Client: What chemical problem does this site on the HIT domain-containing protein pose for an antibody?

The target sequence: MIGCPFCEILQNKSREIIWEDGLSFAIRDAYPISPGHTLIIPKRHVDSFWDCTQDEKMSLISGADWIKEDLQISFPSVDGWNLGVNVGAAAGQSVFHVHLHVVPRFEGDVEDPTGGVRGSMPGEANYHSA

The starting Fv: VH: EVQLVQSGAEVKKPGESLKISCKGSGYRFSRRHIGWVRQMPGKGLEWMGMIYAYNSDTYYSEKFKVQVTISADKSISTAYLQWSSLKASDTAMYYCARTNPDLQSALDYWGQGTLVTVSS VL: DIVMTQTPLSLSVTPGQPASISCRSSQSLHLSFLPQELHWYLQKPGQSPQLLIYEVSNRYSGVPDRFSGSGSGTDFTLKISRVEAEDVGVYYCMQYYQIPRTFGQGTKVEIK

Consultant: Acidic and basic side chains lie beside hydrophobic patches and exposed backbone, so a binder must cover nonpolar surface without leaving buried polar groups unpaired. The structures and binding effects discussed here are computed predictions, not experimental measurements. Numbering runs sequentially along each chain.

Client: What does heavy-chain R31->F do in CDR-H1?

Consultant: It is strongly disfavored by the calculation. Arginine rests against target W66 and forms a salt bridge with D70, whereas the phenylalanine design has no reliably predicted arrangement on the target. Losing the charge pair is a plausible cause.

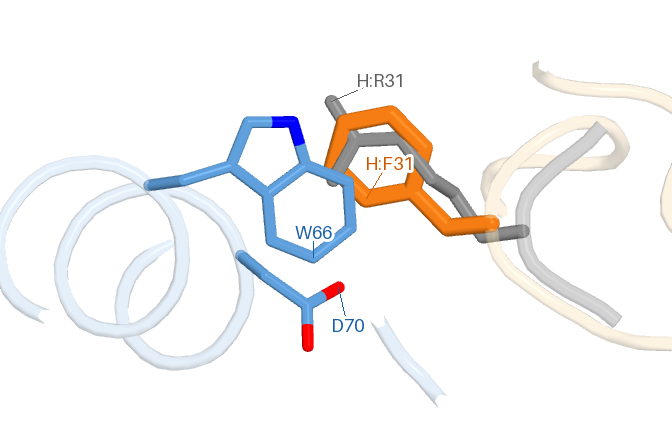
Heavy-chain R31->F near target W66 and D70, with the old side chain gray, the new one orange and target residues blue. Only one of the repeated predictions is pictured each time, with dashes for its possible hydrogen bonds; the description keeps to bonds found in a majority of the models.

Client: And light-chain Y97->H, in CDR-L3?

Consultant: The calculation is indifferent, so tyrosine stays. It only grazes target E8, N12 and S14, and histidine grazes the latter two, suggesting that little is at stake.

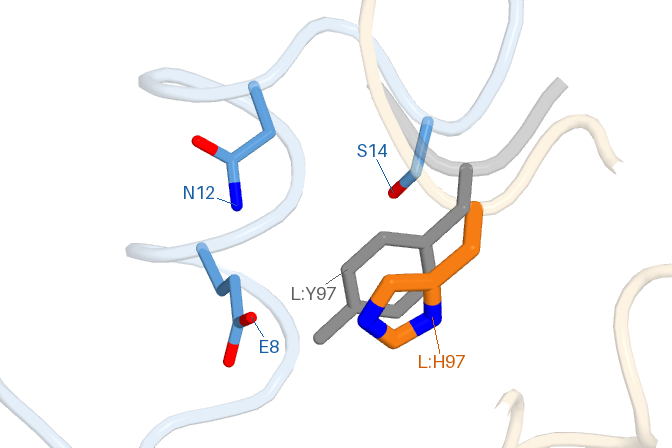
Light-chain Y97->H near target E8, N12 and S14.

Client: What about its neighbor, light-chain Y96->T?

Consultant: That design is disfavored. Tyrosine lies against target S14, while threonine hardly reaches K13 and S14. Contacts gained elsewhere, including a hydrogen bond from light-chain Y97 to target E8, apparently cannot replace the ring's packing.

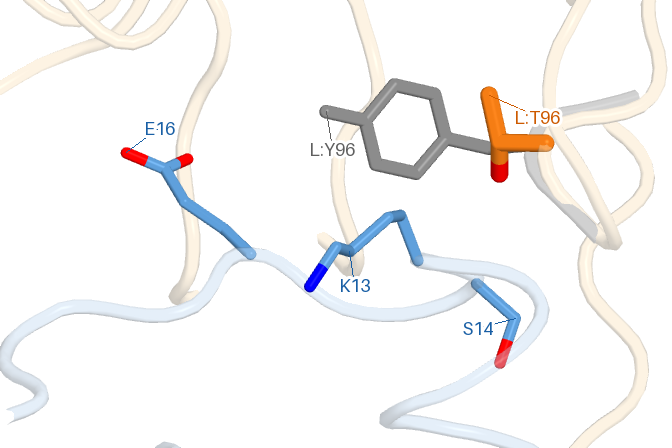
Light-chain Y96->T near target K13, S14 and E16.

Client: How does light-chain Q98->Y fare in the same loop?

Consultant: The calculation heavily disfavors it. Glutamine sits against target N12, but with tyrosine the complex cannot be modelled confidently. The rigid ring may be too bulky, though no contacts confirm that.

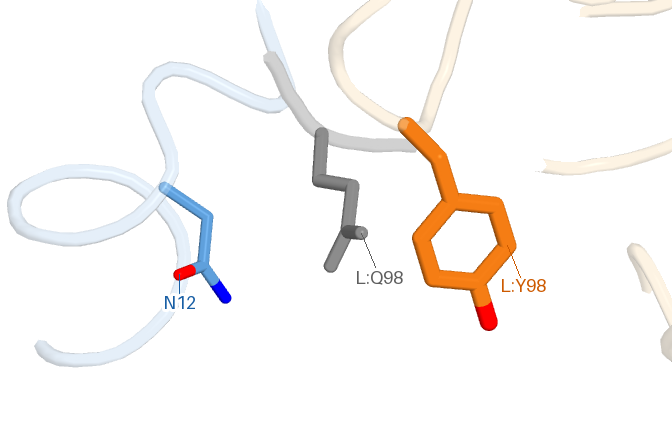
Light-chain Q98->Y near target N12.

Client: What happens with heavy-chain Y52->G, in CDR-H2?

Consultant: It is disfavored. Tyrosine both covers target I18 and hydrogen-bonds to its backbone, while glycine holds no lasting contact. New interactions appear elsewhere, such as heavy-chain Y54 against target W19, but seemingly fail to compensate.

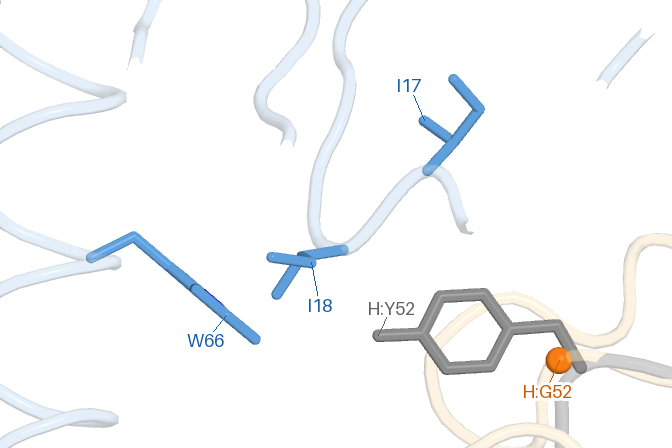
Heavy-chain Y52->G near target I17, I18 and W66.

Client: And heavy-chain S105->H, in CDR-H3?

Consultant: This one is disfavored by a wide margin. Serine hydrogen-bonds to the backbone of target E16, and histidine leaves no trustworthy model of the complex. There may be too little room for a ring so near the target's main chain.

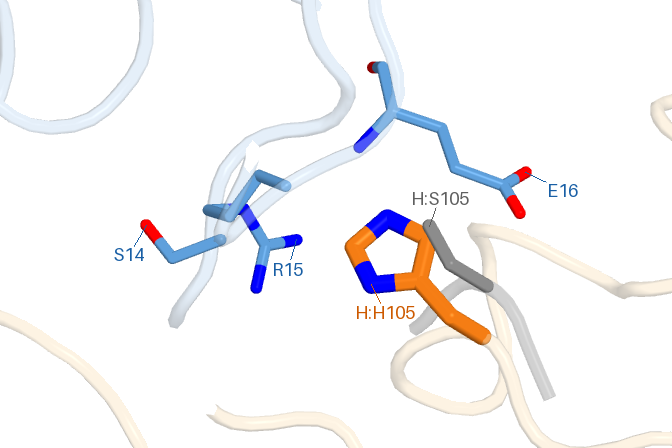
Heavy-chain S105->H near target S14, R15 and E16.

Client: What does heavy-chain H33->R do in CDR-H1?

Consultant: It is favored by the calculation and replaces the starting Fv as the best design so far. Histidine touches and hydrogen-bonds to target E16. Arginine keeps the packing, forms a salt bridge with E16 and hydrogen-bonds to the backbone of target I17. Its long, positive side chain probably helps by satisfying both acceptors at once.

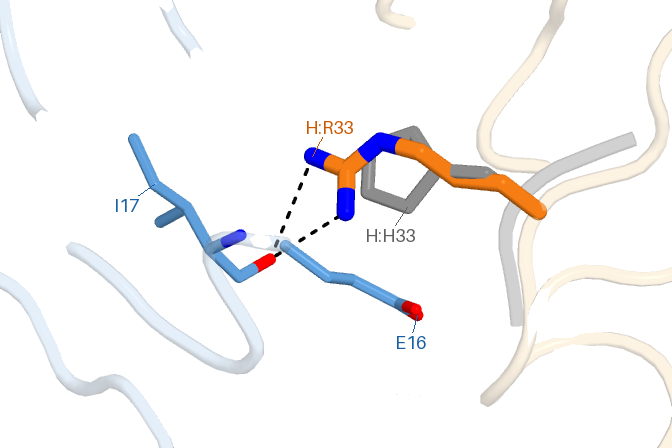
Heavy-chain H33->R near target E16 and I17.

Client: With that carried forward, what about light-chain E37->T in CDR-L1?

Consultant: The result is about level, and glutamate stays. It touches target S14 and pairs with the charge of R15, while threonine simply rests against R15. Light-chain E55 also forms a salt bridge with that arginine, which may cushion the loss.

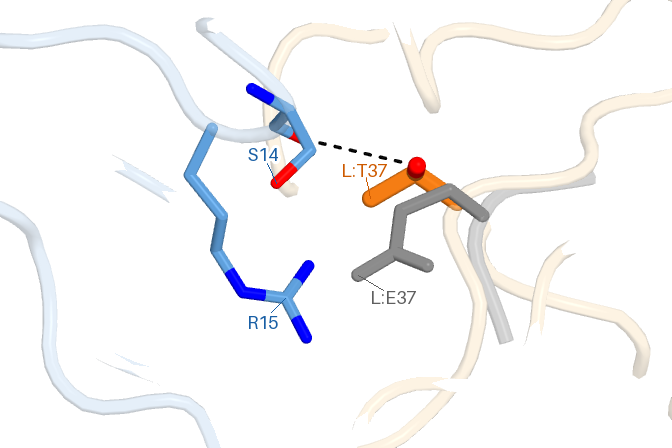
Light-chain E37->T near target S14 and R15.

Client: How does heavy-chain D102->E fare in CDR-H3?

Consultant: It is neither favored nor disfavored, so aspartate remains. Both acids form a salt bridge with target R28. Glutamate trades packing against that arginine for contact with target F75 and a hydrogen bond to the G36 backbone. The shared charge may be what counts.

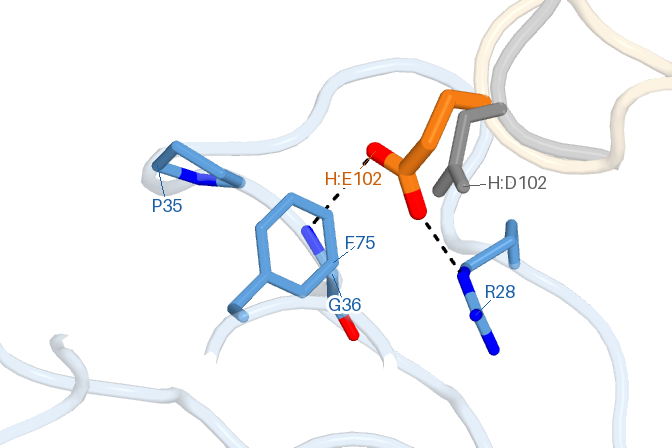
Heavy-chain D102->E near target R28, G36 and F75.

Client: And heavy-chain Y52->V, in CDR-H2?

Consultant: The calculation strongly disfavors it. Valine lacks the hydroxyl and ring with which tyrosine engages target I18, and no dependable complex emerges. Together with glycine, this suggests that the position needs tyrosine's reach, its hydrogen bond or both.

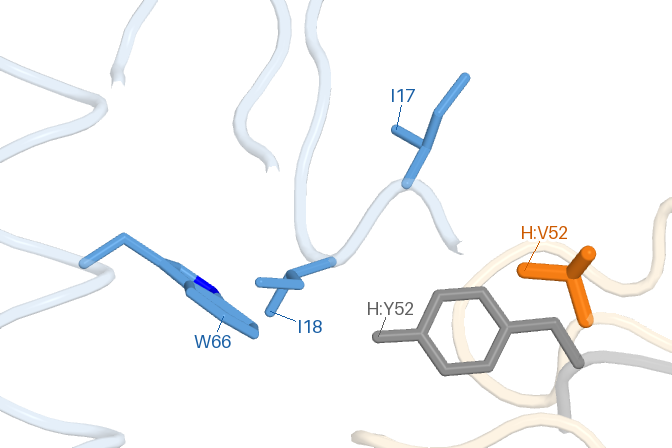
Heavy-chain Y52->V near target I17, I18 and W66.

Client: What comes of light-chain S32->I, in CDR-L1?

Consultant: Essentially no change, and serine is kept. It skims target P5, and isoleucine merely skims G3 and P5. The added hydrophobic surface presumably finds little to bury itself against.

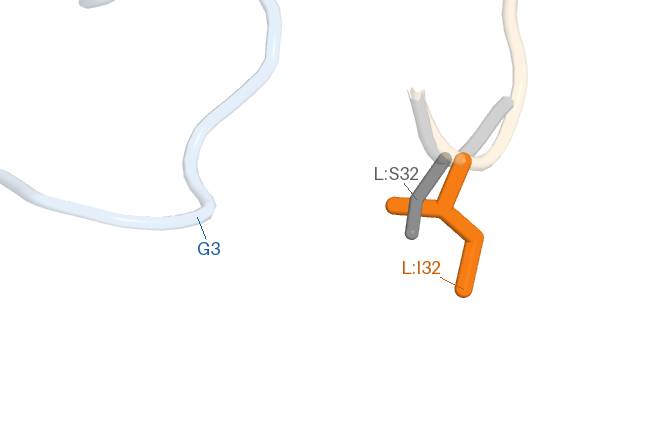
Light-chain S32->I near target G3.

Client: What about heavy-chain R33->F, in CDR-H1?

Consultant: Against the best design so far, it is disfavored. Phenylalanine still touches target E16 but loses the salt bridge and the hydrogen bond to the I17 backbone. Polar pairing appears to matter more here than bulk, and arginine stays.

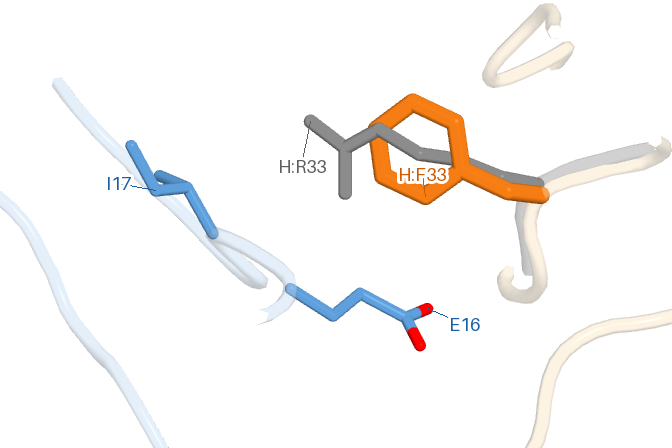
Heavy-chain R33->F near target E16 and I17.

Client: How does light-chain Y97->H fare now that heavy-chain R33 is present?

Consultant: Again the calculation shows no real preference, so tyrosine is retained. Here it hydrogen-bonds to target E8, whereas histidine only brushes N12 and S14. Light-chain Q98 also loses its packing against target N12. The contacts do not explain why these losses cost so little.

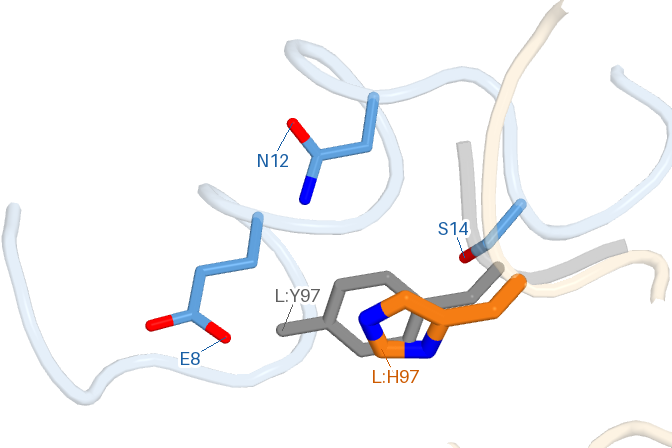
Light-chain Y97->H near target E8, N12 and S14.

Client: What happens with heavy-chain S105->G, in CDR-H3?

Consultant: The calculation favors it, making this the best design so far. Serine's hydrogen bond to the target E16 backbone gives way to a faint touch, and some packing disappears elsewhere, so the contacts do not account for the gain. Glycine may relieve crowding or allow an easier loop conformation, which would also fit the histidine result.

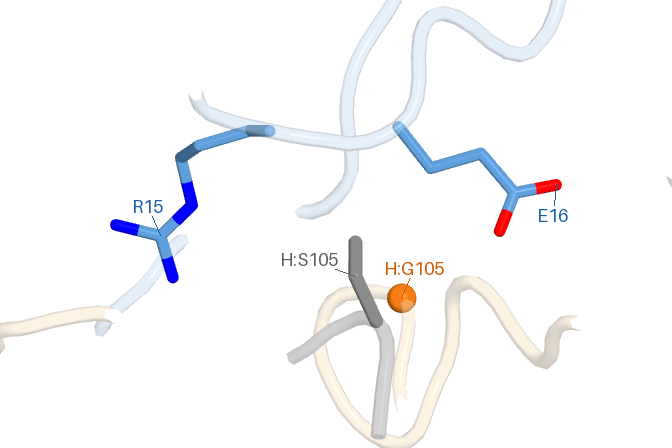
Heavy-chain S105->G near target R15 and E16.

Client: Keeping that glycine, what does light-chain L31->T do in CDR-L1?

Consultant: It comes out roughly even and is not adopted. Leucine lies against target P5, E8 and I9. Threonine keeps the first two and hydrogen-bonds to E8, while light-chain L34 picks up target I9. These changes plausibly cancel.

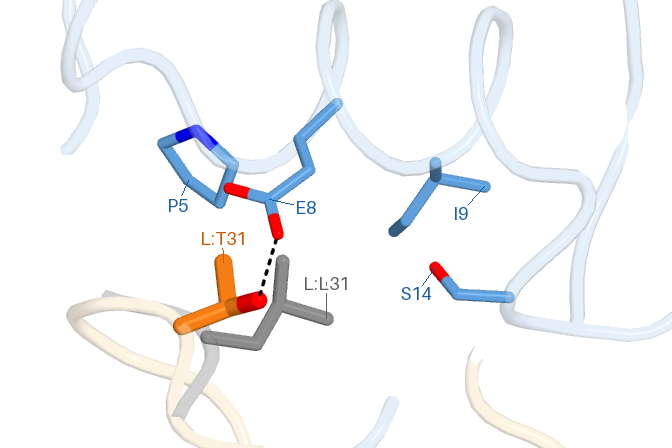
Light-chain L31->T near target P5, E8 and I9.

Client: And light-chain L34->F, in the same loop?

Consultant: This replacement is favored by the calculation and is kept. Leucine packs only against target P5, whereas phenylalanine reaches P5, F6, I9, R15, I27 and A30. The broad ring seems to fill a mostly hydrophobic hollow. Heavy-chain R31 also gains a salt bridge with target E69, which may contribute.

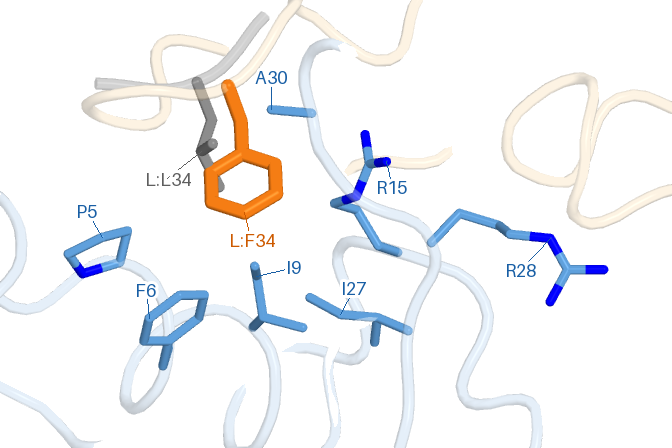
Light-chain L34->F near target P5, F6, I9, R15, I27 and A30.

Client: Which design is best overall?

Consultant: The one combining heavy-chain H33->R and S105->G with light-chain L34->F. It is strongly favored over the start, and its interface is predicted with confidence.

Its sequence: VH: EVQLVQSGAEVKKPGESLKISCKGSGYRFSRRRIGWVRQMPGKGLEWMGMIYAYNSDTYYSEKFKVQVTISADKSISTAYLQWSSLKASDTAMYYCARTNPDLQGALDYWGQGTLVTVSS VL: DIVMTQTPLSLSVTPGQPASISCRSSQSLHLSFFPQELHWYLQKPGQSPQLLIYEVSNRYSGVPDRFSGSGSGTDFTLKISRVEAEDVGVYYCMQYYQIPRTFGQGTKVEIK

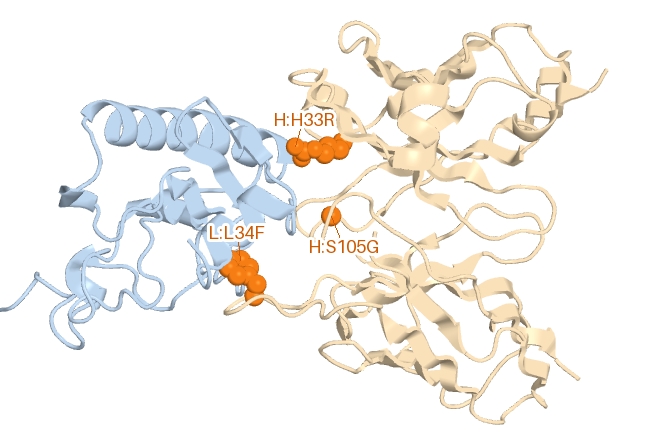
The whole final complex, with the target pale blue, the binder pale orange and the side chains that differ from the start as orange spheres.

Client: So what does this target want from a binder?

Consultant: The predictions favor matched charges and hydrogen bonds to exposed backbone, supported by aromatic packing. On the heavy chain, that means arginine at 33 for target E16 and the I17 backbone, arginine at 31 for target E69 and D70, and tyrosine at 52 for target I18. Either acid at heavy-chain 102 can pair with target R28, and heavy-chain 105 does best with glycine among the residues tried.

On the light chain, they favor phenylalanine at 34 for the hydrophobic patch around target F6, I9 and I27, and tyrosine at 96 against the target loop from S14 to E16. Light-chain 31, 32, 37 and 97 tolerate the replacements tried without a clear gain.

They argue against swapping the arginine at heavy-chain 31 or 33 for phenylalanine, shrinking heavy-chain Y52 or light-chain Y96, and placing a ring at heavy-chain 105 or light-chain 98. Added bulk appears useful where nonpolar target surface is there to receive it, and costly where it removes a charge pair or may crowd the interface.